Target, a bacterial GMT-like wHTH domain-containing protein: MAYNLYGIIFGSKHPFGVDKFLRIAWKKNELNGEANFDIDKDRFKHSNQLVLFPWMRNLTKIEKFEKELSEFLLEKDRANKEVYDFTLEHGHIPRHAHIVVKKLKIENKIIYSGRCCISYDKCYNHNNKEIKIFRRVV

Starting binder, an 86-residue miniprotein: HESEAAKIIKKEVKKYLKKVAKTLTKDEIAFQADYVPPSEMSKKEIQSLKETIAENLPEGFRALLNIFLIDGNLLLMVNMRPKEEN

Predicted complex (target, then binder):
């Protein structure tokens, strides 16, 4: 009983549950100064190169996600549900995806009209579902 | 030498991967979260957990390990879903 209380908090397979849990985790993590504890980042932490060359830094978890989502969007045209699912799967929340999508639009790298529609409501709620296509600028 | 917490987490993640894969649909994203002090989960043990996930991931699925630091503790989150078709 005690080990289960320590090691296992919760499991869910419903996207809404994943979304809600991630929002809480990021809210607390953001307040703690971005506990961007990325396994790949820790690999460089043990290198004298990181100590000797402070200008060489690993990407934070958010920076890594922003790079990966940008590449995902620039690989081909993507629907909002694809972006939403990509975001949750990578352990991020819609707000993080909104920043990337809006940035790429401002940079004229993708095109879409209106709101980005990256949310549980627009991707999964059959009463409010909407399809938004993020088109690459070729 | 592996900590008791690391052993328990790996055992529970293996159970989770097998159990959820049986019922997980394309419209679902499954996760399990574990909360552990950093002293009980070293980088070496985190790498071992990643290897355990890879070794026990059923065919047709993909998974990612996400790590947060919350209130001085590690939150280890395993997200899983079916692979996308072609």
């Amino acid at each position: 009983m005690a080990y289960n209380l320590y090691g296992i908090i919760f499991g869910s397979k419903h996207p809404f549950g994943v979304d809600k849990f991630l929002r809480i985790a990021w809210k607390k993590n953001e307040l703690n100064g971005e506990a961007n504890f990325d396994i790949d980042k820790d690999r460089f932490k043990h290198s004298n190169q990181l100590v000797l060359f402070p200008w060489m830094r690993n990407l934070t978890k958010i920076e890594k996600f922003e790079k990966e989502l940008s590449e995902f969007l620039l690989e081909k045209d993507r629907a909002n549900k694809e972006v939403y699912d990509f975001t949750l799967e990578h352990g991020h929340i819609p707000r993080h995806a909104h920043i990337v999508v809006k940035k790429l639009k401002i940079e004229n790298k993708i095109i879409y009209s209106g709101r980005c529609c990256i949310s549980y409501d627009k991707c999964y709620n059959h009463n409010n579902k909407e399809i938004k296509i993020f088109r690459r600028v070729v | 030498h592996e900590s008791e917490a690391a052993k328990i987490i790996k055992k529970e993640v293996k159970k989770y991967l097998k159990k959820v894969a049986k019922t997980l649909t394309k419209d679902e994203i499954a996760f399990q979260a574990d909360y552990v002090p950093p002293s009980e989960m070293s980088k070496k043990e985190i790498q071992s957990l990643k290897e355990t996930i890879a070794e026990n991931l059923p065919e047709g699925f993909r998974a990612l390990l996400n790590i947060f630091l919350i209130d001085g503790n590690l939150l280890l989150m395993v997200n899983m879903r079916p692979k996308e078709e072609n």

The site combines an exposed target strand (Gly7 to Ser12, followed by Lys13), a hydrophobic helical face (Val18, Phe21, Leu22, Trp26) and a largely acidic patch (Asp85, Glu89, His90). Binder strand 1 pairs with the target strand, while strands 2 and 3 cover the helices. All structures and binding outcomes here come from computation, not measurement. Mutations are always in the binder, and each mutant is compared with the reference, the best design up to that point.

Mutant 1 is Glu4→Lys + Lys43→Tyr + Leu65→His + Asp71→Glu. Lys43 and Leu65 rest on target Asp42 and Ile39, respectively; Asp71 grazes target Lys28, and Glu4 has no lasting contact. Computationally, this binder compares very unfavorably with the reference. No reliable complex emerges, though a polar histidine may suit target Ile39 less well than leucine.

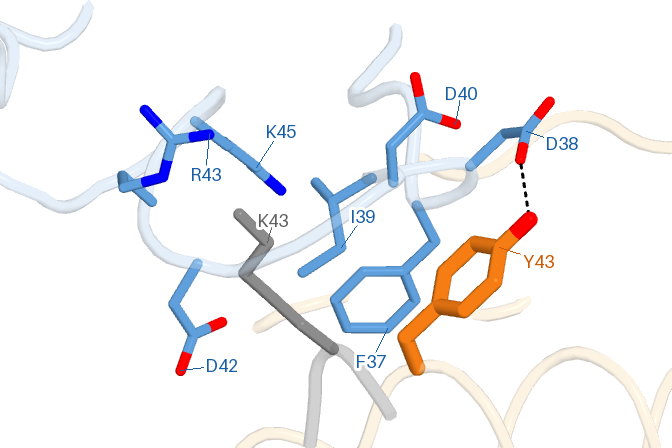
Lys43→Tyr near target Ile39 and Asp42, with the old side chain gray, the new one orange and target residues blue. Each close-up shows one of several predicted models, with close polar atoms joined by dashes; a bond that most other predictions lack is treated as absent in the text.

Mutant 2 is Ile8→Met + Val36→Ser + Ile70→Ser + Asn79→Phe. Ile70 covers target Ala25 and Lys28, and Asn79 hydrogen-bonds to the backbone of target Leu88 and Glu89; the others make little contact. The variant is predicted to bind far worse. Its placement is uncertain, but removing both a hydrophobic contact and a hydrogen-bonding side chain could be responsible.

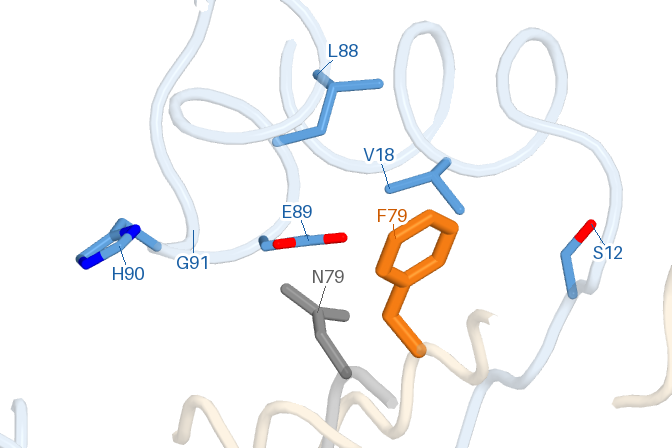
Asn79→Phe near target Leu88, Glu89 and His90.

Mutant 3 is Glu28→Ser + Asp34→Phe + Asn66→His + Asp71→Gly. The original residues meet target Lys13, Ile8, Lys61 (by a hydrogen bond) and Lys28 (faintly), respectively. With these mutations in place, predicted binding is weaker than for the reference. His66 bonds to the backbone of target His90 instead, Phe34 scarcely reaches target Ile8, and binder Leu24 leaves target Lys13. These mixed changes identify no single cause.

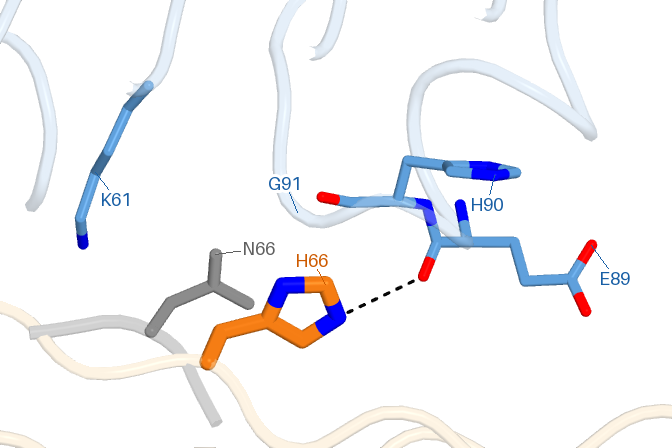
Asn66→His near target Lys61, His90 and Gly91.

Mutant 4 is Glu4→Lys + Phe31→Ile + Lys43→Phe + Asp71→Glu. Phe31, on strand 1, sits among target Phe10, Val18 and Phe21; Lys43 touches target Asp42, and the others are peripheral. The variant is expected to engage the target far less strongly than the reference, and cannot be placed reliably. Isoleucine may be too short to replace the ring in this aromatic pocket.

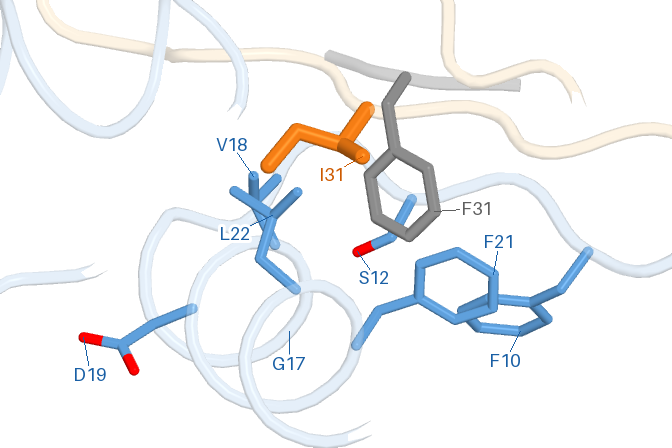
Phe31→Ile, overlaid on the reference pose, with target Phe10, Val18 and Phe21.

Mutant 5 is Glu28→Leu + Leu64→Gly + Phe68→Trp. Glu28 touches target Lys13, Leu64 covers target Glu89 and His90, and Phe68 nestles among target Leu22, Ala25, Trp26, Asn29 and Lys61. By prediction, these mutations leave the binder attached far less tightly. The complex is poorly defined; glycine may destabilize strand 2, and tryptophan may crowd the pocket.

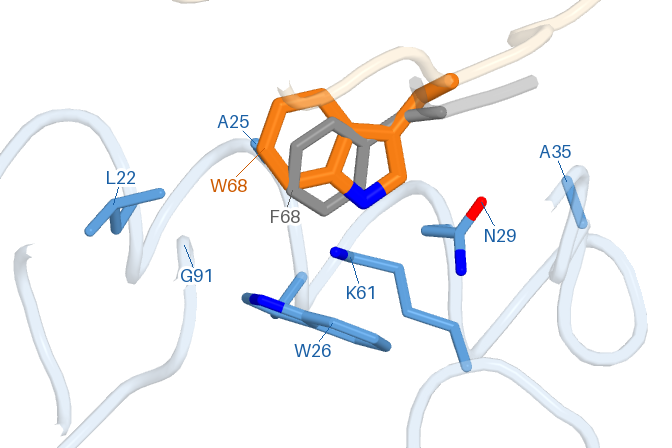
Phe68→Trp, overlaid on the reference pose, with target Leu22, Trp26 and Lys61.

Mutant 6 is Ala30→Leu + Gln32→Phe + Arg62→Thr + Phe68→Leu. Ala30 touches target Lys13, Gln32 skims the target strand, Arg62 forms a salt bridge with target Glu89, and Phe68 adjoins target Trp26. Computationally, this binder fares much worse than the reference, with no dependable pose. Losing the charge pair and the aromatic ring is a plausible cause.

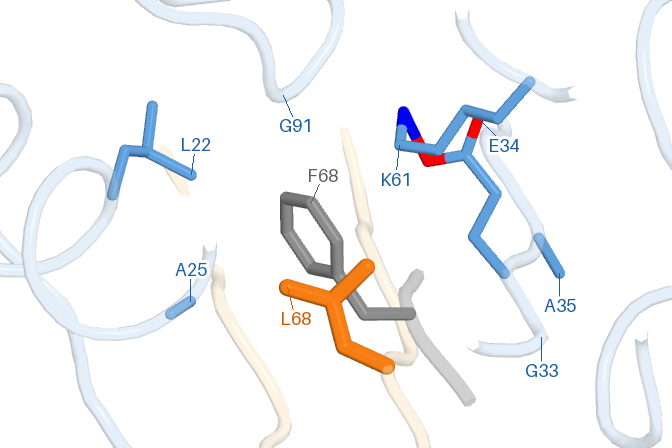
Phe68→Leu near target Leu22, Ala25 and Lys61.

Mutant 7 is Ile8→Phe + Ala30→Met + Asn79→Thr. Binder Ile8 has no lasting contact, Ala30 touches target Lys13, and Asn79 bonds to the backbone of target Leu88 and Glu89. The variant is predicted to bind far better and becomes the reference. Phe8 and binder Ala5 now meet target Tyr6, while binder Val20 reaches target Lys13. Thr79 keeps the bond to target Glu89, and Met30 only brushes target Ser12. Closer engagement of helix 1 through an aromatic pair may explain the gain, although no mutation is tested alone.

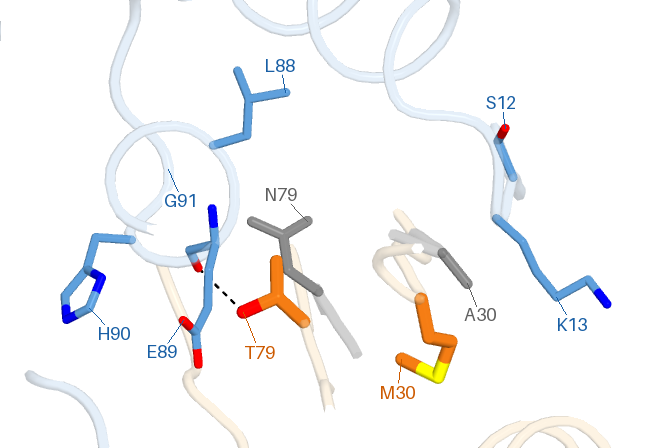
Asn79→Thr and Ala30→Met with target Ser12, Lys13 and Glu89.

Mutant 8 is Phe8→Trp + Ile29→Pro + Arg62→Asn + Arg81→Pro. Phe8 contacts target Tyr6, Ile29 shares a backbone hydrogen bond with target Lys13, and both arginines pair with the acidic patch. With these mutations in place, modelled binding is far weaker, and the pose is unresolved. Proline, lacking a backbone NH, probably disturbs strands 1 and 3, and neither arginine's replacement can form a salt bridge.

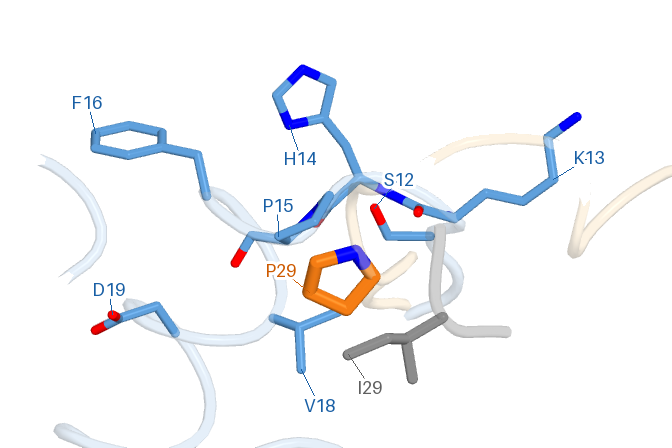
Ile29→Pro, overlaid on the reference pose, with target Lys13, Pro15 and Val18.

Mutant 9 is Ala5→Gln + Glu28→Asp + Tyr35→Phe + Ile46→Leu. The original residues contact target Tyr6, Lys13 (by a salt bridge), Ile9 and Ile39, respectively, and the Tyr35 backbone pairs with target Gly7. The variant is expected to engage the target less strongly than the reference. The binder shifts and gives up these interactions, with Phe35 moving onto target Ile8. Aspartate may be too short for the bridge, and glutamine too bulky beside target Tyr6.

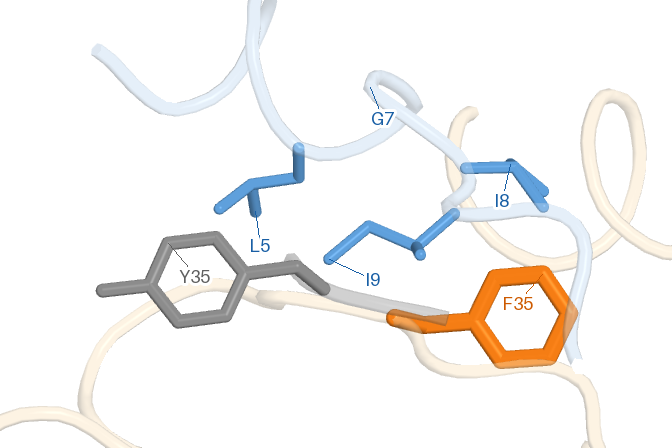
Tyr35→Phe near target Gly7, Ile8 and Ile9.

Mutant 10 is Asp34→Ala + Ile46→Val + Asn66→His + Glu84→Pro. Asp34 and Ile46 touch target Ile8 and Ile39, Asn66 bonds to target Lys61 and His90, and Glu84 pairs with target Arg78 near target Glu82. By prediction, the mutations leave binding about as tight, and they are not retained. Val46 keeps its contact and His66 bonds to the backbone of target Glu89 and His90, while Ala34 and Pro84 make little or no contact. Gains and losses may cancel.

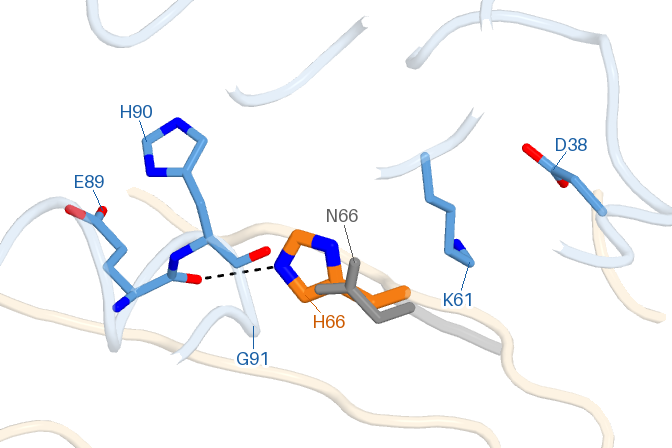
Asn66→His near target Lys61, Glu89 and His90.

Mutant 11 is Asp34→Ala + Leu64→Arg + Leu69→Asn + Asp71→Gly. Asp34 touches target Ile8, Leu64 covers target Glu89 and His90, Leu69 grazes target Asn29, and Asp71 pairs with target Lys28 near target Glu34. Computationally, this binder compares favorably with the reference and replaces it. Arg64 forms a salt bridge with target Glu68 and a hydrogen bond with target His90; the other new residues make little or no contact. A long, positive side chain plausibly suits this acidic surface, though relief of repulsion at position 71 may contribute.

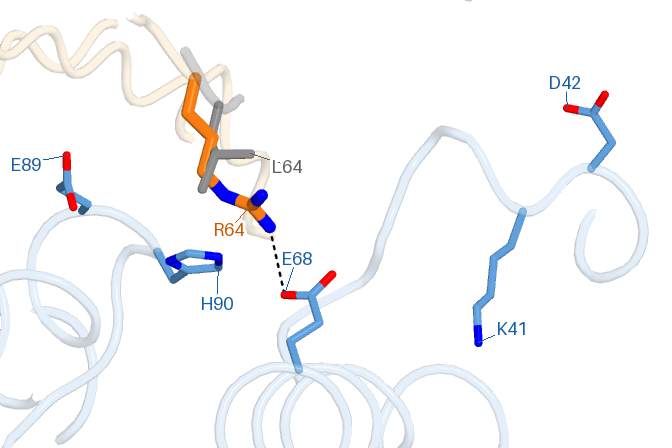
Leu64→Arg near target Glu68, Glu89 and His90.

Mutant 12 is Leu24→Glu + Lys43→Ile + Arg81→Ala. Leu24 lies against target Lys13, Arg81 bridges to target Asp85, and Lys43 now has no lasting contact. The variant is predicted to bind far worse. The binder shifts, Glu24 finds no partner, Ala81 touches only target Glu89, and helix 1 sheds contacts. The leucine and arginine may help fix the binder's orientation.

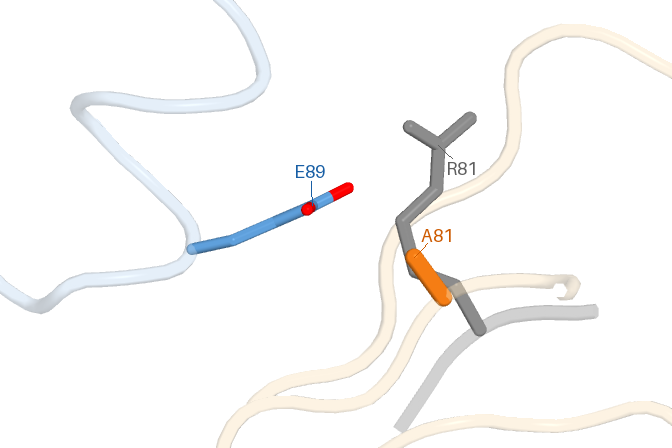
Arg81→Ala beside target Glu89, with the reference binder overlaid on the new pose.

Mutant 13 is Ala5→Val + Tyr35→Leu + Met41→Tyr. Ala5 and Tyr35 rest on target Tyr6 and Ile9, whereas Met41 has no steady partner. With these mutations in place, predicted binding is weaker than for the reference. Val5 and Leu35 keep those contacts, and Leu35 adds target Leu5 and Tyr6. However, binder Phe8 leaves target Tyr6 and binder Glu28 loses its salt bridge, which may outweigh the additions.

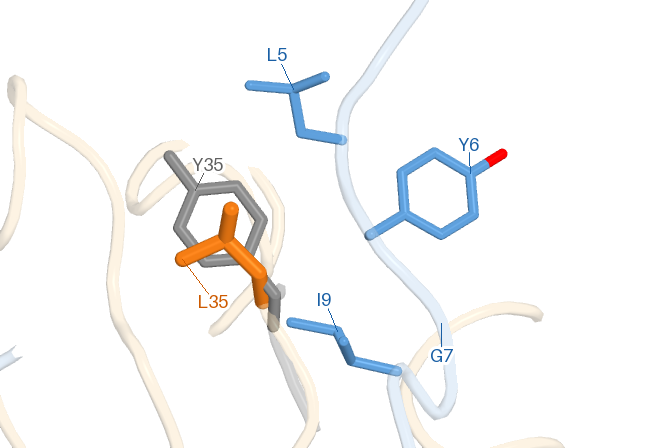
Tyr35→Leu near target Leu5, Tyr6 and Ile9.

Mutant 14 is Phe8→Met + Lys26→Arg + Arg64→Ala + Glu84→Ala. Phe8 contacts target Tyr6, and Arg64 holds target Glu68 and His90; Lys26 and Glu84 merely approach target Lys81 and Glu82. The variant is expected to engage the target far less strongly. Met8 moves to target Gly7, and Ala64 makes only glancing contacts. Losing the aromatic pair and the arginine's polar bonds is the likeliest explanation.

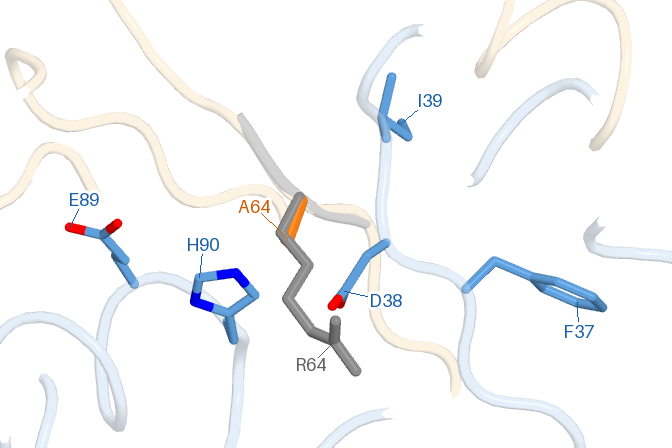
Arg64→Ala near target Glu89 and His90, with the reference binder overlaid on the new pose.

Mutant 15 is Tyr35→Lys + Arg64→Ala + Phe68→Met. Tyr35 lies along target Gly7 and Ile9, Arg64 pairs with target Glu68, and Phe68 contacts target Trp26, Lys61 and Gly91. By prediction, the mutations leave the binder held far less tightly. In a shifted pose, Lys35 meets target Phe21, Ala64 hardly reaches the target, and Met68 settles toward target Leu22 and Leu31. Three separate anchors appear to be disturbed together.

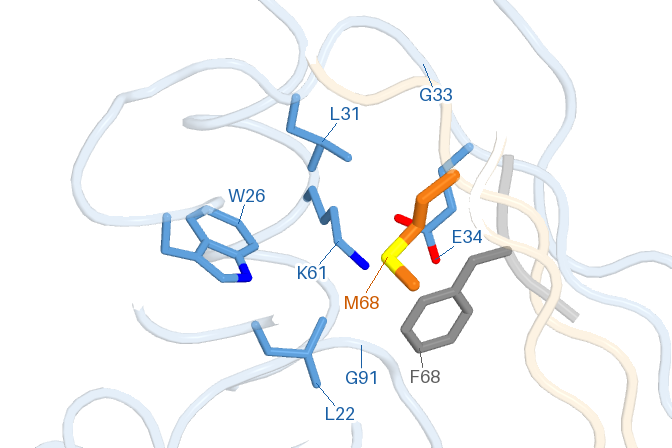
Phe68→Met near target Leu22, Trp26 and Leu31.

Mutant 16 is Lys26→Met + Phe31→Ile + Tyr35→Leu + Leu75→Glu. Lys26 grazes target Lys81, while the other three cover the hydrophobic surface around target Ile9, Phe10 and Phe21. Computationally, this binder compares very poorly with the reference. No trustworthy pose results; burying a charge at position 75 while removing two aromatic rings is probably costly.

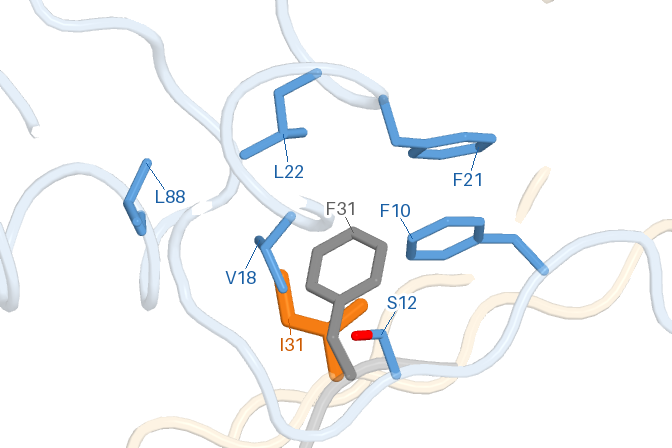
Phe31→Ile, overlaid on the reference pose, with target Phe10, Phe21 and Leu22.

Mutant 17 is Phe8→Ile + Val20→Glu + Ala33→Val. Phe8 and Val20 touch target Tyr6 and Lys13, and Ala33 pairs with the target strand while facing target Phe21. The variant is predicted to bind worse. Yet Ile8 retains its partner, Glu20 gains a salt bridge to target Lys13, and Val33 adds packing, so the contacts explain little. Valine may crowd binder Leu75, which leaves target Ile9.

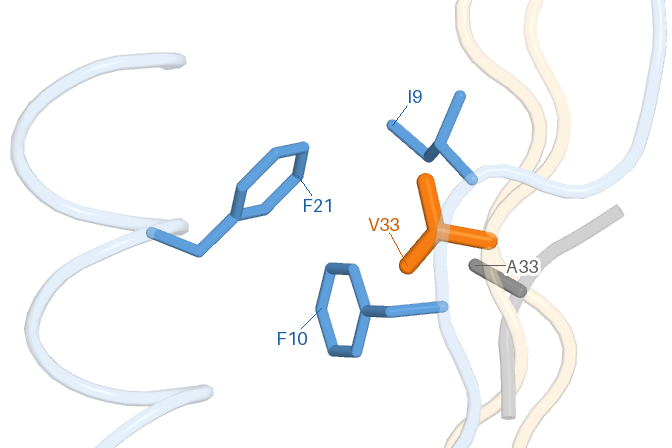
Ala33→Val near target Ile9, Phe10 and Phe21.

Mutant 18 is Phe8→Leu + Leu24→Asp + Asp27→Phe + Lys50→Ser. Phe8 and Leu24 contact target Tyr6 and Lys13, Asp27 bridges to target Lys81, and Lys50 has no steady partner. With these mutations in place, modelled binding is far weaker. Leu8 keeps its contact and Ser50 reaches target Phe37 and Ile39, but Asp24 disengages and Phe27 only skims target Lys13. The altered loop may loosen helix 1, where binder Tyr16 and Val20 lose contacts.

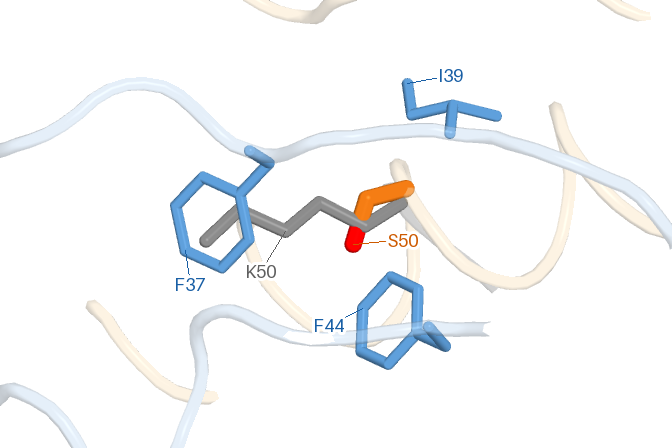
Lys50→Ser near target Phe37, Ile39 and Phe44, with the reference binder overlaid on the new pose.

Mutant 19 is Glu12→Asn + Val20→Gly + Lys50→Arg. Glu12 and Val20, on helix 1, lie against target Ile8 and Lys13; Lys50 makes no lasting contact. By prediction, the mutations leave binding much looser. Asn12 keeps its contact, Gly20 and Arg50 have none, and binder Tyr16 leaves target Gly11 and Ser12. Glycine probably both removes packing and destabilizes the helix.

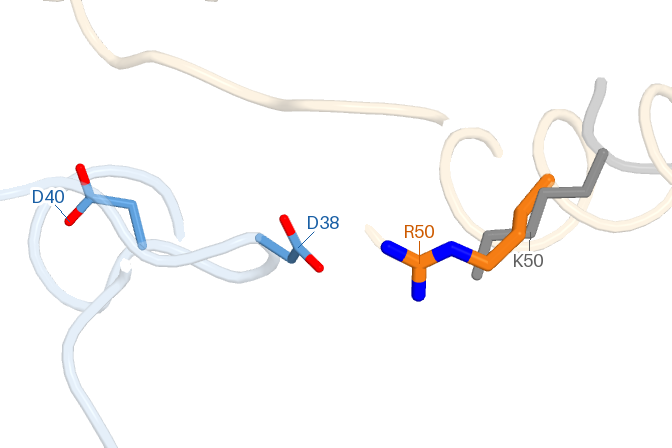
Lys50→Arg near target Asp38 and Asp40.

The best design overall is mutant 11, predicted to bind far better than the starting binder, with a confidently modelled interface. It carries Ile8→Phe + Ala30→Met + Asp34→Ala + Leu64→Arg + Leu69→Asn + Asp71→Gly + Asn79→Thr.

Final binder: HESEAAKFIKKEVKKYLKKVAKTLTKDEIMFQAAYVPPSEMSKKEIQSLKETIAENLPEGFRARLNIFNIGGNLLLMVTMRPKEEN

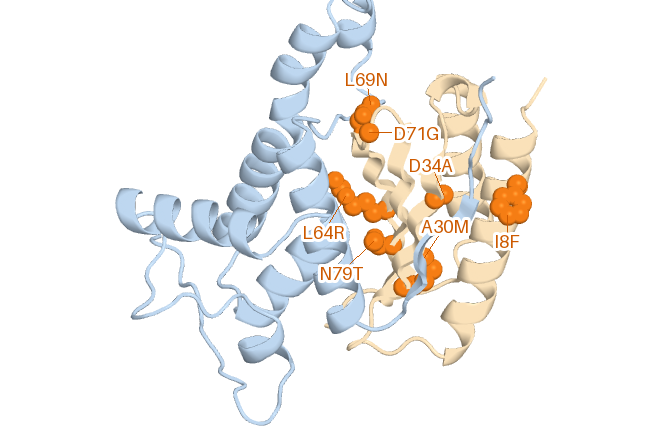
The final complex, with the target pale blue, the binder pale orange and side chains that differ from the start as orange spheres.

Because every mutant combines several mutations, preferences at individual positions remain inferences. The predictions favor a binder whose strand 1 pairs with the target backbone through positions 29, 31, 33 and 35, presenting an aromatic Phe31 to target Phe10 and Phe21, a small Ala33 beside it, and Tyr35 to target Ile9. On helix 1 and the following loop, they favor a small Ala5 and an aromatic Phe8 against target Tyr6, with nonpolar Val20 and Leu24 and acidic Glu28 around target Lys13. The hydrophobic face is best matched by binder Phe68, Ile70 and Leu75. Target Glu89, Glu68 and Asp85 are best met by binder arginines at 62, 64 and 81, accompanied by a compact hydrogen-bond donor at 79.

The predictions disfavor designs with proline or glycine at contacting strand and helix positions, acidic residues at binder positions 24 or 75, the tested replacements of Phe31, Tyr35 and Phe68, or loss of the arginines facing the acidic patch.